Biochemist: The target is a carrier domain-containing protein from Alphaproteobacteria.

Target sequence: MPRLTTRLDVIREICHHLAPYQAGERPIIGATVIAKDLTIDSLAIMDMVMELEDRFDVSIPMNVVAEIHTVDQLADTILDLRAKR

Starting nanobody sequence: AVQLQASGGGFVQPGGSLRLSCAASGFTFRDYFMGWFRQAPGKEREFVSYIYTRGGRTYYEDSVKGRFTISRDNSKNTVYLQMNSLRAEDTATYYCAAFRLVIRGGRLYMQQYWGQGTQVTVSS

Folding the sequences together gives this model.
């Protein structure tokens, strides 16, 4: 049987990777602006992108990475790339 | 001044091999992700492969997996693309590029440098 990847599965995985970078008491949610709302640097963002590419078996173009701002946008990008496989 | 000098293209028969090289200068090579892209006439430039700075992780477009191998030598500031089992659909201008993600003002920017292309022609 094929394995389904849900939007919730992707958001949970993203939030797992972002948890170490939580700023104060603000929860990490779909609307979180990754580079603005968290204590994360560009190296850690690229590390997360690499792990997500492996986890979901996708390749995220570098120009697309720079246009992603929120957890929701990253999740939607991964789902779109999964659908095009 | 930043330079990315791609070389190693040429004419080859189907099933043949080529090795592309891209020598870099003017920036801290080891801090940049390196990639190869290609553009056939009348088509958009497409991703071929990239290699990360850390751990030597590599990614490939599906149609080249198992045939192409990207590698880098940080001591020589050079990235390579070994292309085996070449096919007519691999015919394109191949470009090397360097990428670095930058955060400014809470926004992501991709600093990019692009080399001039090298032509690969696969024809019987």
């Amino acid at each position: 049987m094929p394995r389904l990847t849900t939007r919730l599965d992707v958001i949970r995985e993203i939030c797992h990777h972002l948890a170490p970078y939580q700023a104060g008491e603000r929860p990490i949610i779909g609307a979180t602006v990754i580079a603005k709302d968290l204590t994360i640097d560009s190296l850690a963002i690229m590390d997360m992108v690499m792990e997500l590419e492996d986890r979901f078996d996708v390749s995220i173009p570098m120009n697309v990475v720079a246009e992603i701002h929120t957890v929701d946008q990253l999740a939607d990008t991964i789902l779109d790339l999964r659908a095009k496989r | 001044a930043v330079q990315l000098q791609a070389s190693g293209g040429g004419f080859v028969q189907p099933g043949g091999s080529l090795r592309l090289s891209c020598a870099a200068s003017g920036f801290t090579f080891r801090d940049y992700f390196m990639g190869w892209f290609r553009q056939a006439p009348g088509k958009e430039r497409e991703f071929v492969s990239y290699i990360y700075t850390r751990g030597g992780r590599t990614y490939y477009e599906d149609s080249v997996k198992g045939r192409f191998t990207i590698s880098r030598d940080n001591s020589k500031n050079t990235v390579y693309l070994q292309m085996n089992s070449l096919r007519a659909e691999d015919t394109a201008t191949y470009y090397c590029a360097a990428f670095r993600l930058v955060i400014r003002g809470g926004r992501l920017y991709m600093q990019q440098y692009w080399g001039q292309g090298t032509q690969v022609t696969v024809s019987s």

Structural biologist: None of these binders has been made or assayed; all structures and binding effects are predictions.

Biochemist: What do the binder mutations p.Tyr59Arg in CDR2 and p.Leu101Ile in CDR3 do?

Structural biologist: They are predicted to be beneficial, and both carry forward. Arg59 still lies against target Glu53 and adds a salt bridge to Asp54, plausibly suiting this acidic patch. Ile101 keeps the backbone hydrogen bond to target Ser42 but packs less widely. Neither can be credited alone.

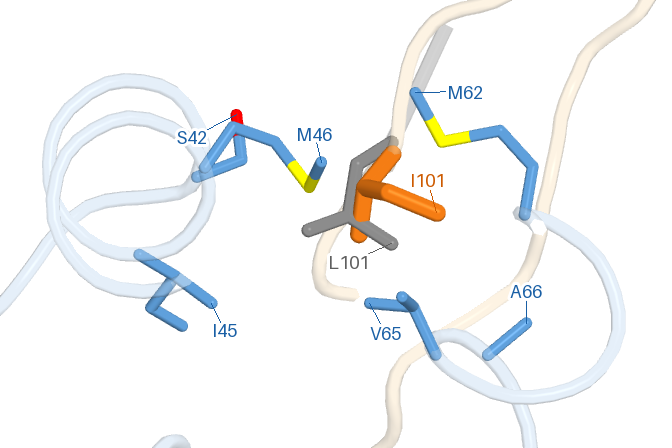
Mutation p.Leu101Ile, old side chain gray and new orange, with target residues including Ser42, Met46 and Ala66 in blue. The close-ups each come from a single predicted structure, whose polar contacts are dashed; the text counts only contacts that most of the models share.

Biochemist: What about reverting with p.Arg59Tyr, alongside p.Met110Gln in CDR3?

Structural biologist: That step is predicted to be deleterious. Tyr59 hydrogen-bonds to target Glu53 but forfeits the Asp54 salt bridge, while Gln110 keeps target Met62 and loses Asn63. Either loss could matter.

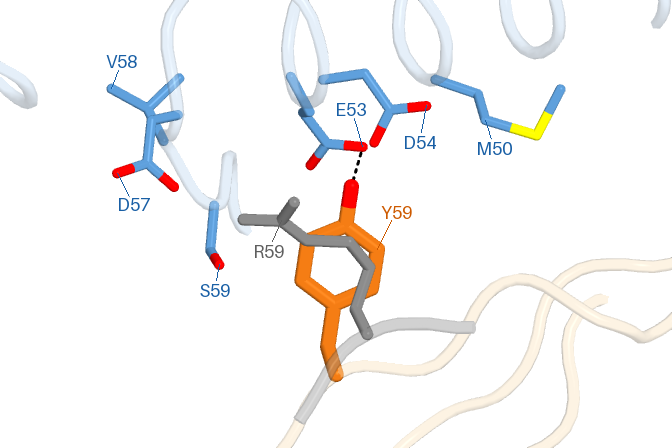
Mutation p.Arg59Tyr near target Glu53 and Asp54.

Biochemist: And p.Arg57Lys in CDR2 with p.Val102Leu in CDR3?

Structural biologist: The predicted effect is neutral, so neither is kept. Lys57 preserves the salt bridges to target Glu51 and Asp54, suggesting that either positive side chain serves. Binder residue 102 only grazes target Ser42 in both forms.

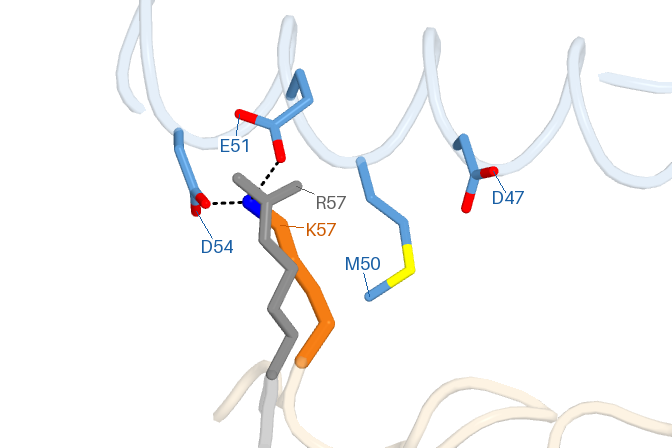
Mutation p.Arg57Lys with target Met50, Glu51 and Asp54.

Biochemist: How do p.Tyr50Thr in CDR2 and p.Gly106Asn in CDR3 fare?

Structural biologist: They are also predicted to be neutral and are left behind. The shorter Thr50 gives up target Met62, while Asn106 settles against target Lys36, which glycine hardly reaches. Loss and gain may cancel.

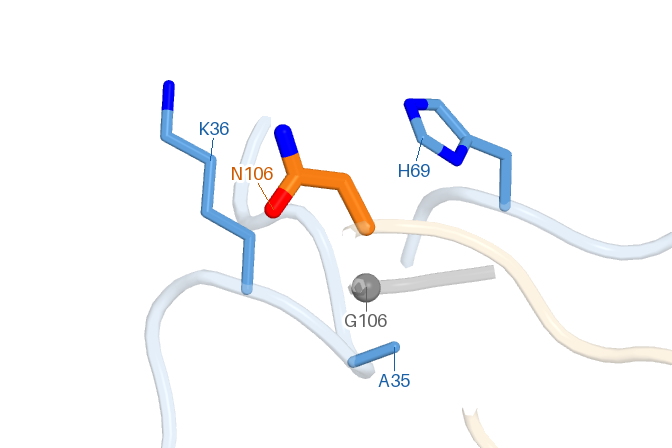
Mutation p.Gly106Asn beside target Ala35, Lys36 and His69.

Biochemist: What follows from p.Arg59Ser with p.Ile103Leu in CDR3?

Structural biologist: A strongly deleterious prediction, with no reliable binding arrangement. In the best design so far, Arg59 pairs with target Asp54, and Ile103 rests on target Ala35, Asp41 and Ser42. Lost charge or altered branching could be responsible.

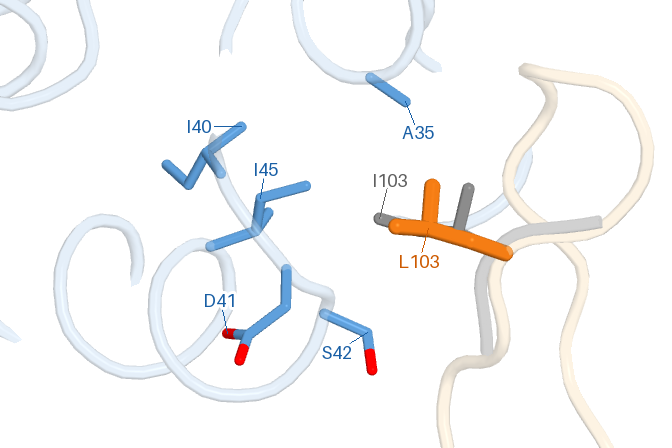
Mutation p.Ile103Leu among target Ala35, Asp41 and Ser42.

Biochemist: And p.Tyr52Glu in CDR2 plus p.Arg107Tyr in CDR3?

Structural biologist: This pair is predicted to be neutral and is not retained. Despite the changed charges, Glu52 still meets target Met50 and Tyr107 still meets target His69, so these contacts seem tolerant here.

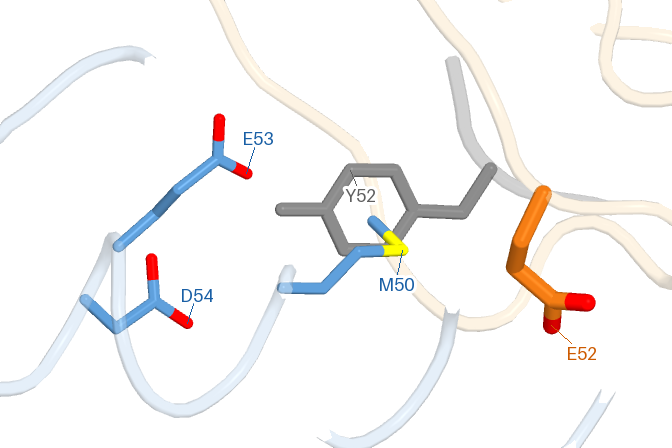
Mutation p.Tyr52Glu near target Met50, Glu53 and Asp54.

Biochemist: What happens with p.Arg57Ile and p.Ile103Asn?

Structural biologist: They are predicted to be severely deleterious, and the binder cannot be placed with confidence. Isoleucine cannot reproduce arginine's salt bridges to target Glu51 and Asp54, and polar asparagine replaces the hydrophobic side chain against target Ala35. Both are plausible causes.

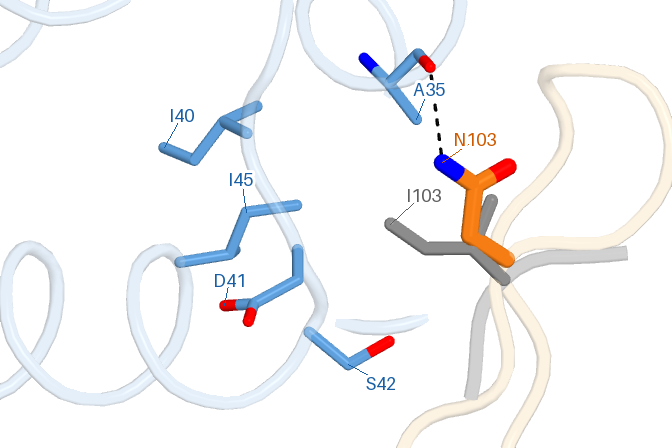
Mutation p.Ile103Asn with target Ala35, Asp41 and Ile45.

Biochemist: How about p.Phe33Asn in CDR1 and p.Thr53Val in CDR2?

Structural biologist: Together they are predicted to be beneficial, and they join the best design so far. Phe33 packs against target Met46, Met50 and Met62, whereas Asn33 only skims Met62. Val53, like threonine, scarcely reaches target Leu43. Binder Arg57 also loses its bridge to target Glu51, so the contacts do not explain the gain.

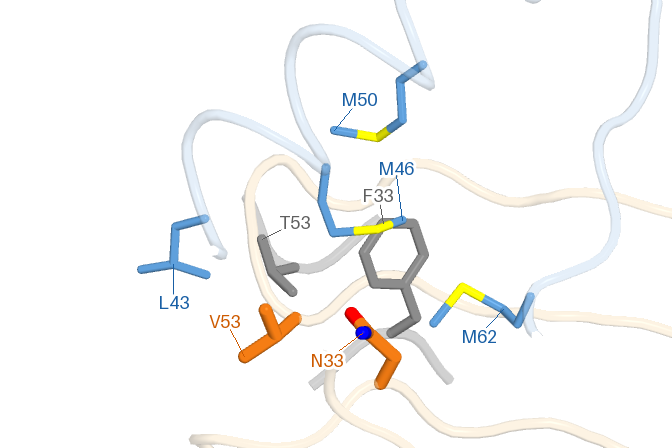
Mutations p.Phe33Asn and p.Thr53Val with target Leu43, Met46, Met50 and Met62.

Biochemist: From there, what do p.Arg57Ala and the CDR3 mutation p.Leu108Asn do?

Structural biologist: Their predicted effect is strongly deleterious. Ala57 still touches target Met50 but loses the hydrogen bond to its backbone and the Asp54 salt bridge. Asn108 trades packing against target Ala35, Ile45 and Ala66 for hydrogen bonds to His69 and the backbone of Ala66 and Ile68. Those bonds apparently cannot cover the combined losses.

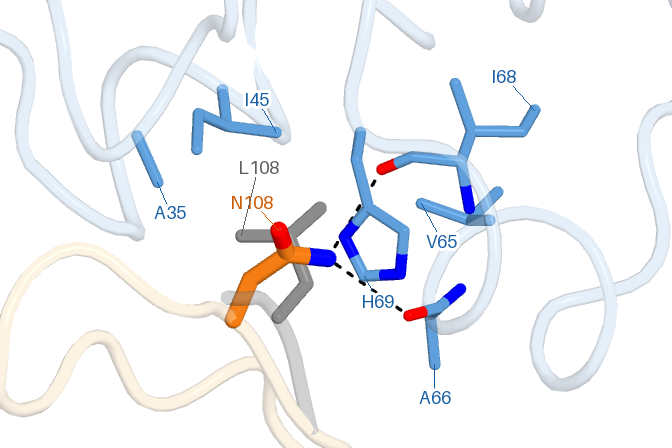
Mutation p.Leu108Asn beside target Ala66, Ile68 and His69.

Biochemist: And p.Asp31Asn in CDR1 with p.Phe99Lys in CDR3?

Structural biologist: This step is predicted to be strongly beneficial, and both mutations stay. Asn31 rests on target Leu43, where aspartate has no lasting contact, and Lys99 packs against target Met62, which phenylalanine only brushes. Binder Arg100 gains target Met46, although some CDR2 contacts go. Both mutations make the binder more positive, which may suit the acidic site.

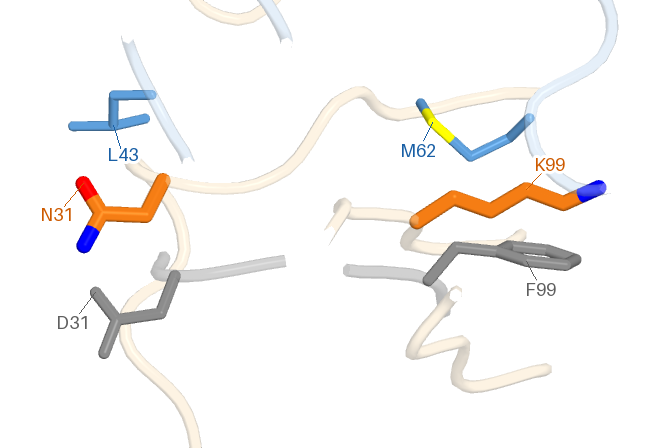
Mutations p.Phe99Lys and p.Asp31Asn with target Leu43 and Met62.

Biochemist: What about p.Tyr50Phe and p.Arg107Gln?

Structural biologist: Against the best design so far, they are predicted to be deleterious. Phe50 and Gln107 turn glancing contacts with target Met62 and His69, respectively, into packing, while binder Arg100 loses target Met46. The contacts give no clear cause.

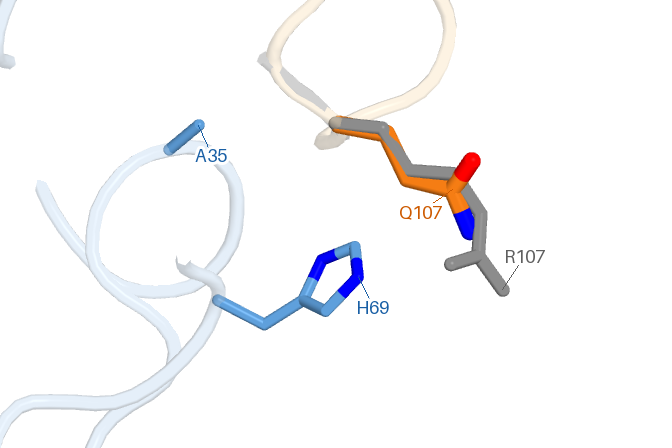
Mutation p.Arg107Gln near target Ala35 and His69.

Biochemist: How do p.Val102Gln and p.Tyr109Phe, both in CDR3, compare?

Structural biologist: They too are predicted to be deleterious. Gln102 remains at the fringe of target Ser42, and binder residue 109 shifts its faint contact from target Ala66 to Val65. Such marginal contacts leave the decline unexplained.

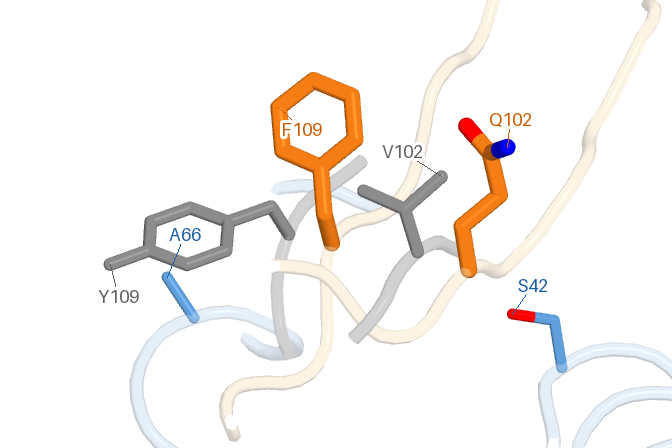
Mutations p.Val102Gln and p.Tyr109Phe with target Ser42 and Ala66.

Biochemist: And p.Tyr52Phe with p.Leu108Ala?

Structural biologist: Here the prediction is strongly deleterious. Phe52 extends its packing from target Met50 to Met46 and Met62 but lacks the hydroxyl for bonding to Glu53. Ala108 hardly reaches target Ala35 and Ala66, which leucine covers. Either the lost polar group or the lost bulk may be costly.

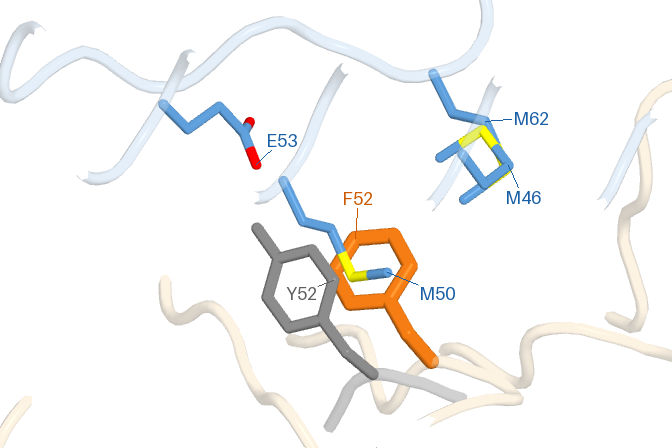
Mutation p.Tyr52Phe among target Met46, Met50, Glu53 and Met62.

Biochemist: What comes of p.Arg100Tyr and p.Ile103Phe in CDR3?

Structural biologist: They are predicted to be severely deleterious, and no trustworthy complex emerges. Beforehand, Arg100 lies on target Met46 and Ile103 on target Ala35, Asp41 and Ile45. Rigid aromatic rings may fit one or both sites poorly.

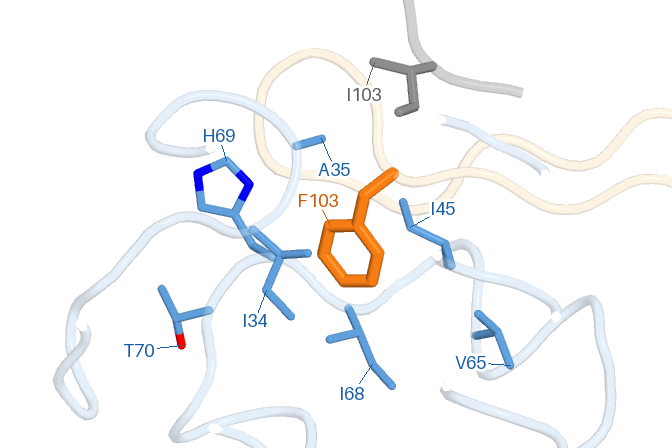
Mutation p.Ile103Phe, laid onto the earlier design's pose, near target Ala35, Ile45 and Ile68.

Biochemist: How about p.Ile101Trp with p.Ile103Ser?

Structural biologist: Again the predicted effect is severely deleterious, with the binder's placement uncertain. Tryptophan may crowd the site Ile101 occupies against target Met46, Met62, Val65 and Ala66, while serine offers little of Ile103's nonpolar surface to target Ala35 and Ile45.

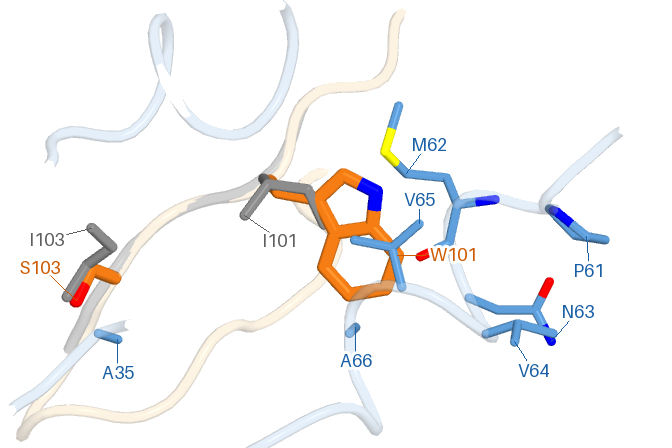
Mutations p.Ile101Trp and p.Ile103Ser, overlaid on the earlier design's pose, with target Ala35, Met62, Val65 and Ala66.

Biochemist: And p.Tyr52Met with p.Gly106Trp?

Structural biologist: The pair is predicted to be strongly deleterious. Met52 keeps target Met50 and adds Met46 but loses the Glu53 hydrogen bond. Trp106 leans on target Lys36, while binder Ile103 and Leu108 lose target Ile45 and Ala35, respectively, perhaps because replacing glycine with a bulky residue displaces the loop.

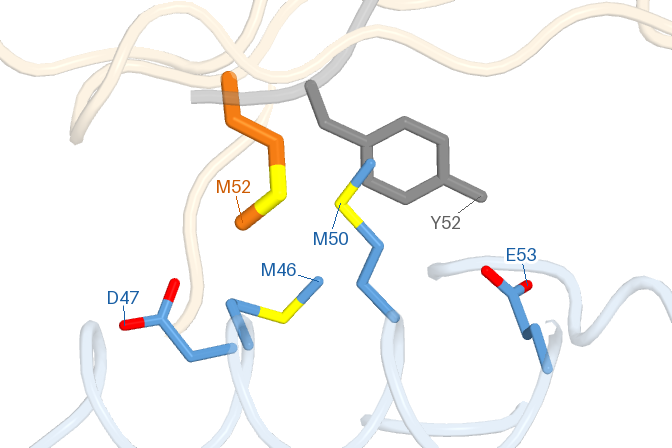
Mutation p.Tyr52Met near target Met46, Met50 and Glu53.

Biochemist: Which design is best overall?

Structural biologist: The one carrying p.Asp31Asn, p.Phe33Asn, p.Thr53Val, p.Tyr59Arg, p.Phe99Lys and p.Leu101Ile. It is predicted to be far better than the start, with a confidently modelled interface.

Final sequence: AVQLQASGGGFVQPGGSLRLSCAASGFTFRNYNMGWFRQAPGKEREFVSYIYVRGGRTRYEDSVKGRFTISRDNSKNTVYLQMNSLRAEDTATYYCAAKRIVIRGGRLYMQQYWGQGTQVTVSS

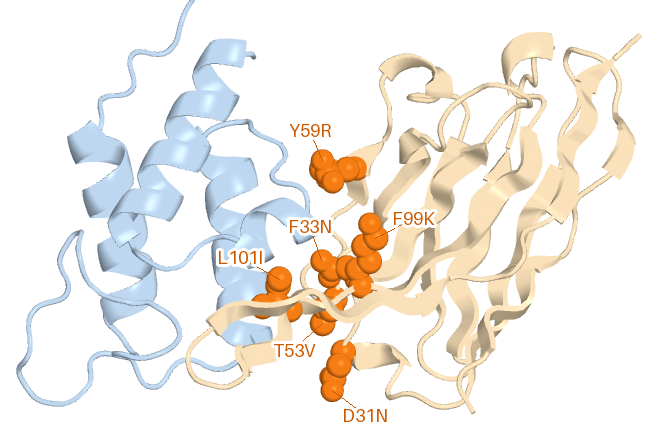
The final complex, target pale blue and binder pale orange, with side chains that differ from the start as orange spheres.

Biochemist: What does this target want from a binder?

Structural biologist: The mutations come in pairs, so individual preferences are inferences. In CDR3, the predictions favor branched aliphatic side chains: Ile101 against target Met46, Met62, Val65 and Ala66, with its backbone bonded to Ser42; Ile103 against target Ala35, Asp41 and Ile45; and Leu108 against target Ala35 and Ala66.

In CDR2 they favor positive charge, with Arg54 pairing with target Asp47 and Arg57 with target Asp54; lysine also appears acceptable at binder position 57. Arg59 is favored too, although it ends up hydrogen-bonded to target Ser59. Binder Tyr52 meets target Met50 and Glu53. Glutamate is tolerated there in an earlier design, so polarity may matter more than that particular hydrogen bond.

Around these, the favored design puts Asn31 on target Leu43, and Asn33, Lys99, Arg100 and Met110 around the target's Met46 and Met62 patch. The predictions argue against replacing binder Ile103, even with leucine, shrinking Leu108 or making it polar, removing the charge at 57 or 59, using a wholly nonpolar side chain at 52, and placing tryptophan at 101 or 106.